Q: How can a small protein grip a surface where greasy side chains, which favor burial, lie beside charges and backbone groups that need polar partners once water is displaced? That is the problem at this site on the co-chaperonin GroES from Wolinella succinogenes.

The target sequence is: MNFKPLGQRVLVERLEEDTKTASGIIIPDNAKEKPLMGTVKALSEEVAKEGLLKAGSQVVFAKYSGTDVKLEGKEYLILKVEDLLGTIE

The starting minibinder, 90 residues long, is: SRYASFFRFMDYLPELLEIVASELRRRKRIREILRRLGYGYGRERERGNRMRFLFRGHSRVVDIPEDASEEELRRILERGYMEVMRLANQ

The predicted pose of the binder on its target:
């Protein structure tokens, strides 16, 4: 995939809603309005230079932030850095 | 509109807490497995979980104890977010 955001933007892939436990048991989450986490897949040159984010960073953002895009049949978000709440490091 | 983003954050805090707690527990488990297999690289094998809040070009890192209760985690996340907001308003 060759997508490069411009300006203060990053491309993020959302995390899935269901998570399998280490024992293999799936614990479904009930809330459909959860704040979202995702993985940075690409970032603008400008954002990369700032040194706070990189490909693979796990970010937390509010629901309904960003712009949905579909690339090669998969859905992503384009988020402005100002719409990120933070990272888990 | 930035204050609207703050109120939205507080509205979602319970679900945010659960998502963050789940991810931090997962990371703790991976580190423990690696440690038991002998993959410890100096001081970094025992690093705690960290969250970095970002707001208006400011950031604040908080350390989260591995054994934090949900209530303790809530307070830590609330403080971290409030601190970065305070820094941005100076």
């Amino acid at each position: 995939m060759n997508f490069k955001p411009l300006g203060q933007r990053v491309l993020v892939e959302r995390l899935e809603e269901d998570t399998k436990t280490a024992s293999g048991i799936i614990i479904p989450d009930n809330a459909k309005e959860k704040p979202l986490m995702g993985t940075v897949k690409a970032l603008s040159e400008e954002v990369a230079k700032e040194g706070l984010l990189k490909a693979g960073s796990q970010v937390v953002f509010a629901k309904y932030s960003g712009t949905d895009v579909k690339l090669e049949g998969k859905e992503y978000l384009i988020l402005k850095v100002e719409d990120l709440l933070g990272t888990i490091e | 509109s930035r204050y609207a983003s703050f109120f939205r954050f507080m509205d979602y805090l319970p679900e945010l807490l659960e998502i963050v707690a789940s991810e931090l527990r997962r990371r703790k488990r991976i580190r423990e497995i690696l440690r038991r297999l002998g993959y410890g690289y100096g001081r970094e094998r025992e690093r705690g979980n960290r969250m970095r809040f970002l707001f208006r070009g400011h950031s604040r890192v908080v350390d989260i104890p591995e054994d934090a209760s949900e209530e303790e985690l809530r307070r830590i996340l609330e403080r971290g977010y409030m601190e970065v907001m305070r820094l941005a308003n100076q």

A: The binder begins with its first helix against target Met37, Val60 and Leu85, and its first strand hydrogen-bonded to the backbone of target Thr87 and Glu89. All structures and outcomes here are computed, with no experiment to confirm them. Each mutant is built on, and compared with, the best design so far, called the reference.

Q: What does L16R do? Leu16, in the binder's first helix, rests on target Val60.

A: Predicted affinity is about the same, and the reference stays. The binder shifts, leaving Arg16 grazing target Leu85. Binder Val20 replaces Phe9 against that leucine, while binder Glu23 bonds to the target's Leu36 backbone and binder Arg27 meets target Met37. These gains may offset the lost packing.

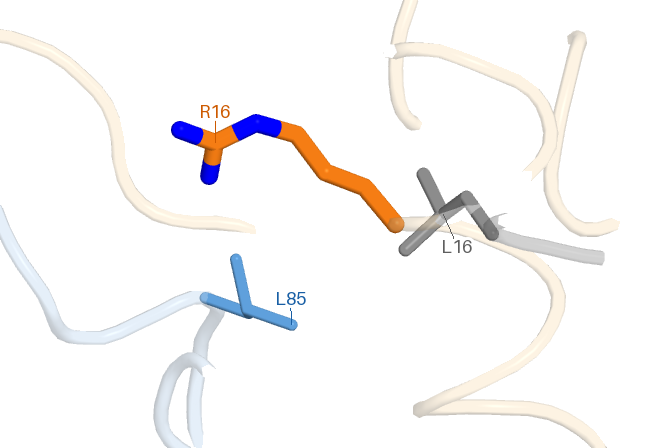
L16R beside target Leu85, with the old binder laid onto the new pose, the old side chain gray, the new one orange and the target blue. Dashes in these pictures mark polar contacts in a single prediction; the text goes by what most predictions agree on, which may be fewer bonds.

Q: And E78V, in the binder's second helix, where Glu78 has no lasting contact with the target?

A: It scores above the reference and is carried forward. Val78 makes no lasting contact either, so the interface contacts do not explain the gain.

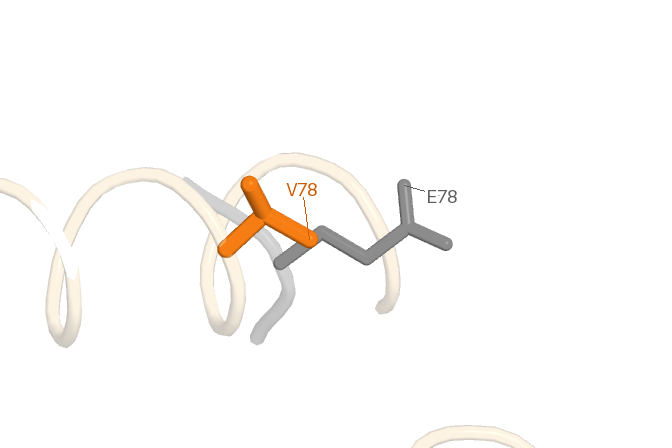
E78V, with no target residue near enough to draw.

Q: Met51, on the binder's first strand, lies against target Val60. What happens with M51D?

A: Predicted binding is far weaker, and the binder has no reliable placement. Burying a carboxylate against a nonpolar patch probably costs too much in lost hydration.

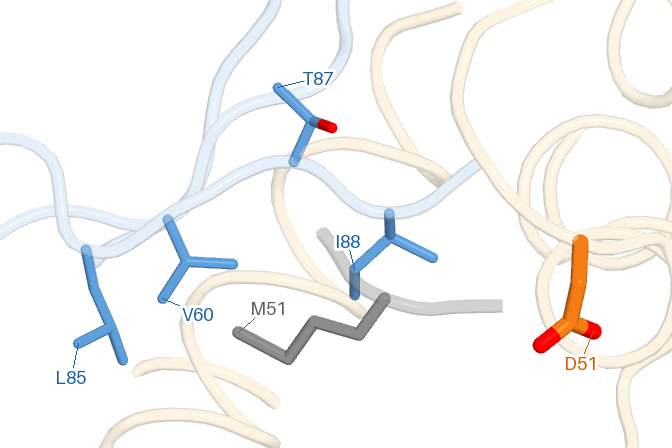
M51D laid onto the earlier design's pose, with target Val60, Leu85, Thr87 and Ile88.

Q: What about N49R with M51H? On that strand, Asn49 just brushes target Glu89, and Met51 covers target Val60.

A: The pair is predicted to destabilize the complex greatly. No clear bound arrangement emerges. A rigid, polar histidine may fit poorly where methionine sits, but its effect cannot be separated from the arginine's.

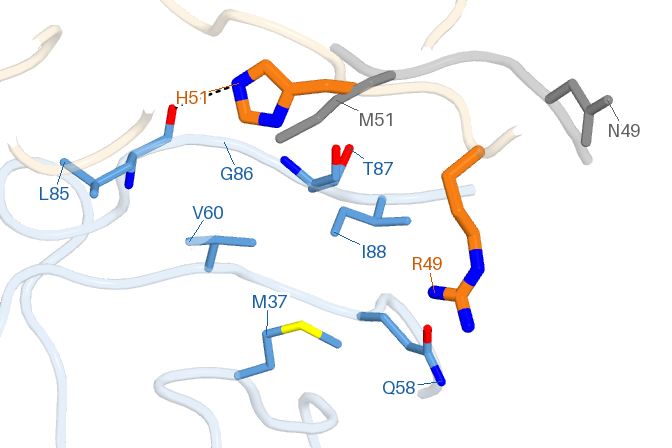
M51H and N49R, with target residues including Met37, Val60, Leu85 and Ile88.

Q: How does M51L fare, with leucine replacing the methionine on target Val60?

A: Predicted affinity falls. Leu51 settles against target Ile88, the binder shifts, and its Arg27 loses hydrogen bonds to the backbone of target Ile88 and Glu89. A nonpolar side chain seems enough to preserve a bound pose, though branched leucine may fit less easily than flexible methionine.

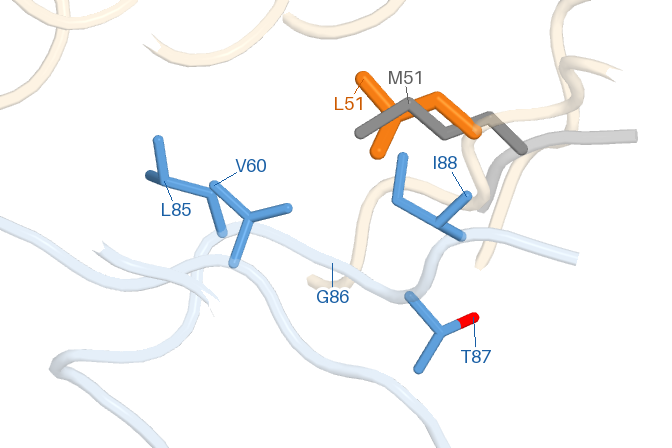
M51L among target Val60, Leu85, Gly86, Thr87 and Ile88.

Q: And M51Q, at the same contact with target Val60?

A: This mutant scores far below the reference and cannot be placed with confidence. Glutamine is unbranched and close to methionine in length, so its polar amide is the likely trouble. The binder keeps Met51.

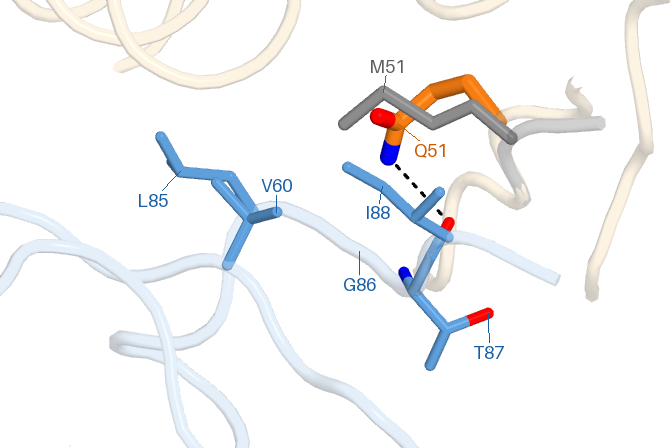
M51Q with target Val60, Leu85, Gly86, Thr87 and Ile88.

Q: What comes of R47Y plus L54S? Binder Arg47 is in a loop with no regular target partner. Leu54, on the strand, contacts target Leu52, Leu53 and Gly86, and its backbone bonds to that of target Leu85.

A: Predicted affinity falls steeply, and the pose becomes uncertain. Serine could still make the backbone bond but cannot cover the target's leucines. That is a plausible cause, although the loop mutation may contribute.

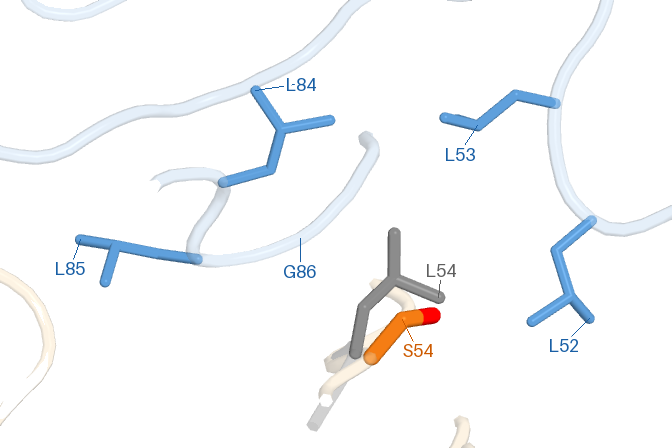
L54S with target Leu52, Leu53, Leu84, Leu85 and Gly86.

Q: Tyr12, in the binder's first helix, leans on target Ala62. What does Y12S do?

A: It is predicted to stabilize the complex and joins E78V in the reference. Ser12 hydrogen-bonds to the backbone of target Lys63, and binder Asp11 gains a salt bridge to that lysine. Binder Glu15 now reaches target Leu36, though it also nears the like charge of target Glu33, and binder Arg27 stops resting on target Ile88. The smaller side chain may let the helix sit closer.

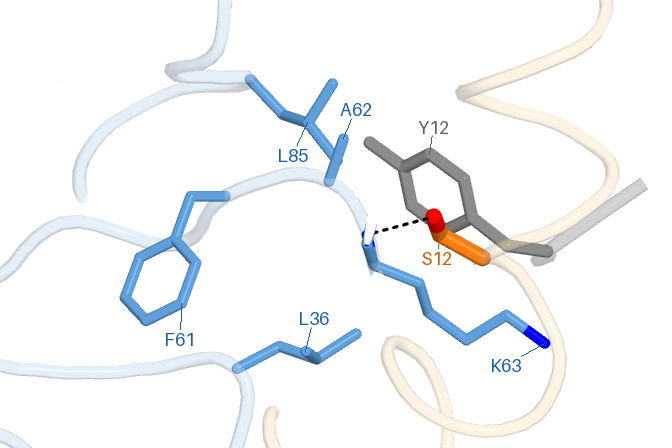
Y12S with target Leu36, Phe61, Ala62, Lys63 and Leu85.

Q: What about F53Y? Phe53, on the binder's strand, only skims target Leu85 and Gly86.

A: The mutant is a much poorer predicted binder. Tyr53 skims the same residues, but binder Asp11 loses its bridge to target Lys63, and binder Tyr81 leaves target Leu85. The added hydroxyl may disturb the binder's own packing; the direct contacts do not explain so large a drop.

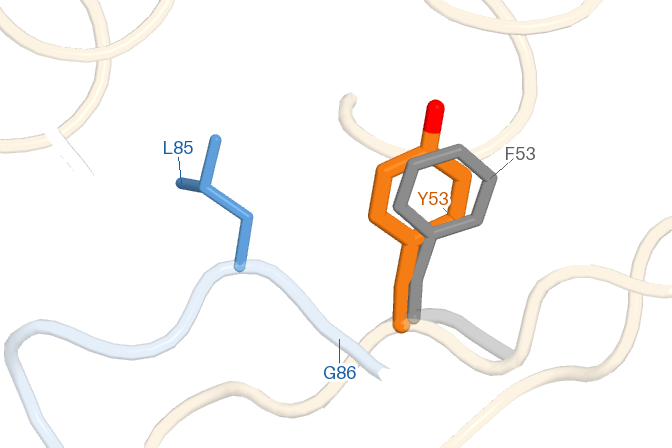
F53Y next to target Leu85 and Gly86.

Q: Phe9, in the binder's first helix, sits on target Leu85. How does F9A compare?

A: It scores far below the reference, with no dependable pose. A methyl group presumably cannot fill the space that the ring occupies over the leucine.

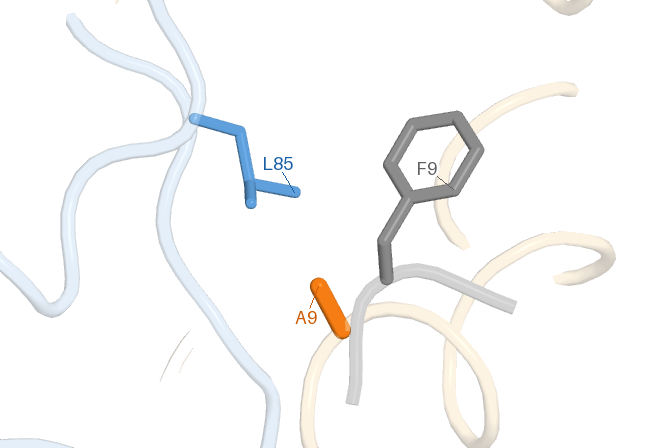
F9A beside target Leu85.

Q: And E23Q, further along that helix, where Glu23 lies against target Met37?

A: Predicted binding is stronger, so the reference takes on Gln23. It touches Met37 only lightly, binder Arg27 loses its hydrogen bond to target Gln58, and binder Tyr81 comes off target Leu85. Those losses do not explain a gain, but removing a charge beside a nonpolar residue may help.

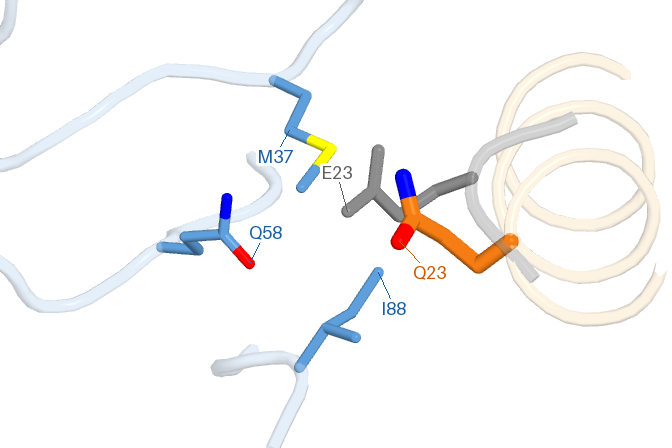
E23Q with target Met37, Gln58 and Ile88.

Q: Glu15, in the same helix, contacts target Leu36 and Lys63 and forms a salt bridge with the lysine. What does E15M give?

A: Predicted affinity falls. Met15 spreads over target Glu33, Pro35 and Leu36, and binder Tyr81 returns to target Leu85, but target Lys63 loses its bridges to both binder positions 11 and 15. The added packing apparently does not repay the lost charge pairing.

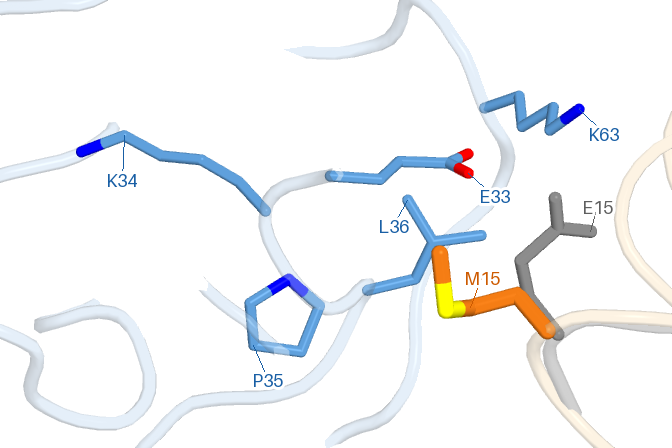
E15M with target Glu33, Lys34, Pro35, Leu36 and Lys63.

Q: What of R27K? Arg27, also in the first helix, hydrogen-bonds to the backbone of target Glu89.

A: It scores about level with the reference, which keeps Arg27. Lys27 finds no regular partner on the target, suggesting that this hydrogen bond contributes little.

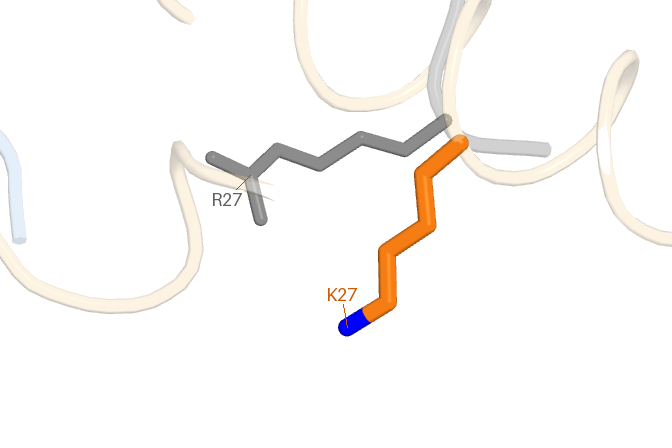
R27K, with the old binder laid onto the new pose and no target residue close enough to draw.

Q: Suppose F9Y and N49Y come together. Binder Phe9 covers target Leu85, and binder Asn49 grazes target Glu89.

A: Predicted binding is much weaker, and no convincing pose remains. A hydroxyl may be unwelcome against the leucine, or a bulky ring may crowd the strand; this mutant cannot distinguish the two.

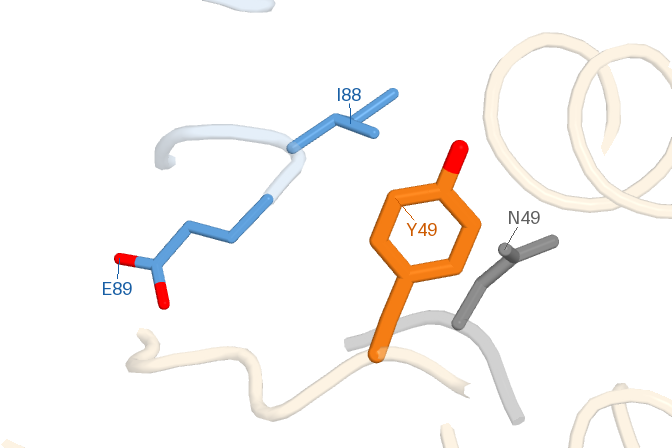
N49Y laid onto the earlier design's pose, beside target Ile88 and Glu89.

Q: And N49I with A68V? Binder Asn49 has that light touch on target Glu89, while Ala68, in a binder loop, has no consistent target contact.

A: Predicted affinity rises, and both mutations enter the reference. Ile49 brushes target Ile88, and Val68 remains without a target partner. Binder Gln23 and Tyr81 settle onto target Met37 and Leu85, respectively, while binder Arg52 loses its packing against target Glu89. Isoleucine's preference for strands may help, but neither mutation can be credited alone.

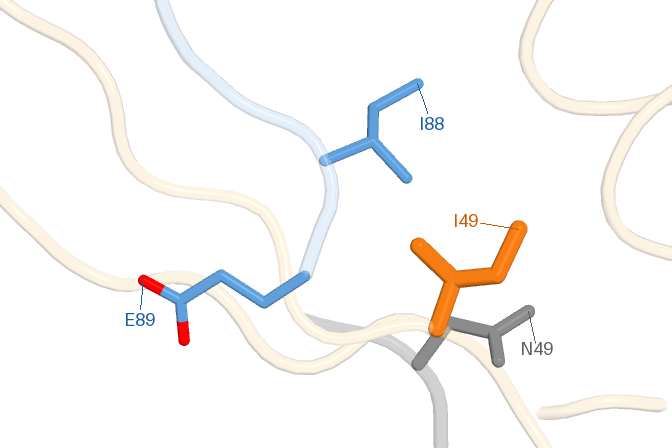
N49I near target Ile88 and Glu89.

Q: What happens with R27P and R52L? Binder Arg27 bonds to the backbone of target Glu89. Arg52, on the binder's strand, pairs backbone to backbone with target Thr87 and forms a salt bridge with Glu89.

A: Together they are predicted to destabilize the complex severely, leaving the binder's position unresolved. Proline may distort the helix, and leucine cannot form the salt bridge, so either could be responsible. Since lysine is tolerated at position 27, losing that arginine's hydrogen bond is an unlikely cause.

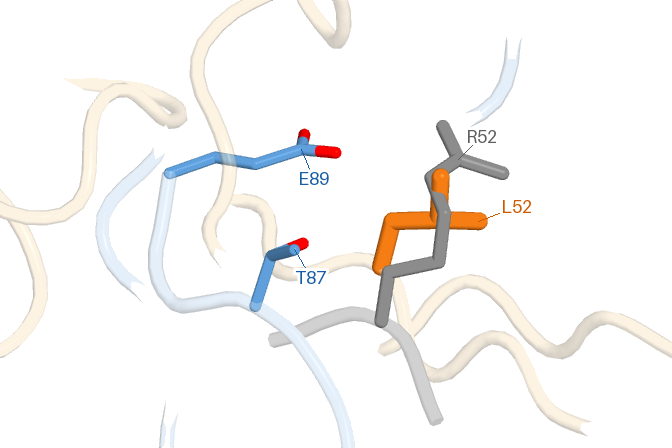
R52L laid onto the earlier design's pose, with target Thr87 and Glu89.

Q: Arg8, early in the binder's first helix, forms a salt bridge with target Asp83. How does R8Y do?

A: It is a poorer predicted binder. Tyr8 lies on target Ala62 instead, and that small nonpolar contact probably does not make up for the charge pair.

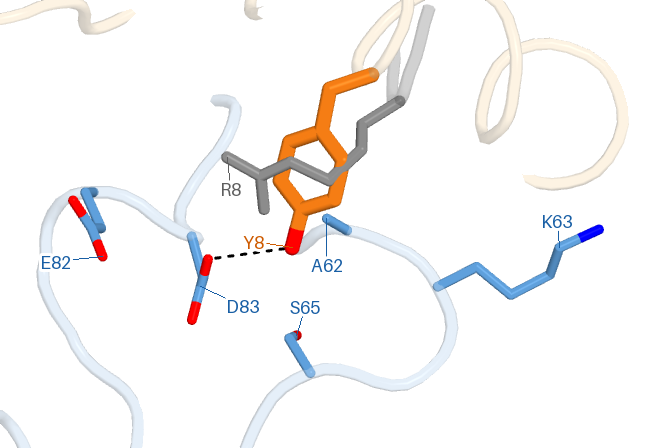
R8Y with target Ala62, Lys63, Ser65, Glu82 and Asp83.

Q: What about D11E, where Asp11 of that helix has a salt bridge to target Lys63?

A: Predicted binding is essentially unchanged, and Asp11 stays. Glu11 rests against target Tyr64 in place of the bridge. The new contact may compensate, or the bridge may matter little with binder Glu15 also available to the lysine.

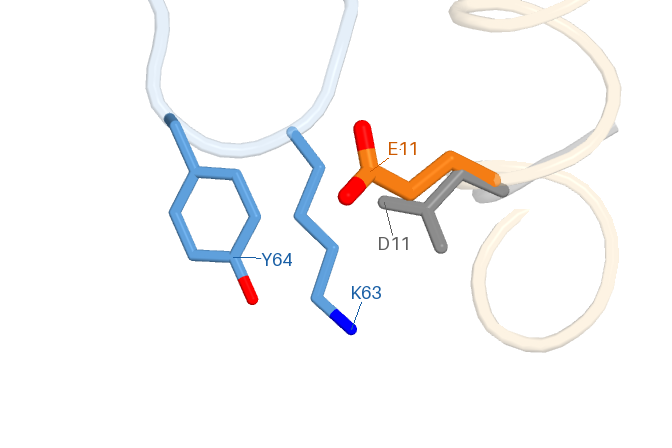
D11E beside target Lys63 and Tyr64.

Q: Which design is best overall?

A: The one carrying Y12S, E23Q, N49I, A68V and E78V. It scores far above the start, and its interface is predicted with confidence.

Its sequence is: SRYASFFRFMDSLPELLEIVASQLRRRKRIREILRRLGYGYGRERERGIRMRFLFRGHSRVVDIPEDVSEEELRRILVRGYMEVMRLANQ

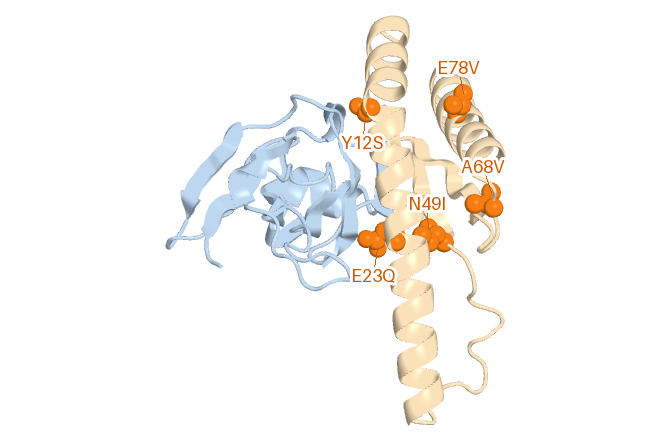
The whole final complex, with the target pale blue, the binder pale orange and side chains that differ from the start as orange spheres.

Q: What does this target want from a binder?

A: The predictions favor a nonpolar core beside a paired strand. On the binder's helix, Phe9 covers target Leu85, while Ile19 lies across target Pro35, Leu36, Met37 and Val60. The binder's strand pairs through its backbone at positions 50, 52 and 54 with target Glu89, Thr87 and Leu85. It also supplies flexible, nonpolar Met51, which ends up against target Ile88, and Leu54, against target Leu52 and Leu53.

Around that core, they favor matched polar groups: binder Arg8 for target Asp83, a small Ser12 and an acidic Glu15 for the backbone and charge of target Lys63, and neutral Gln23 beside target Met37. Binder positions 11, 16 and 27 each tolerate a substitution.

They argue against polar or branched replacements for binder Met51, shrinking Phe9, adding a hydroxyl to Phe53, and trading the charge pairs at positions 8 and 15 for nonpolar contact.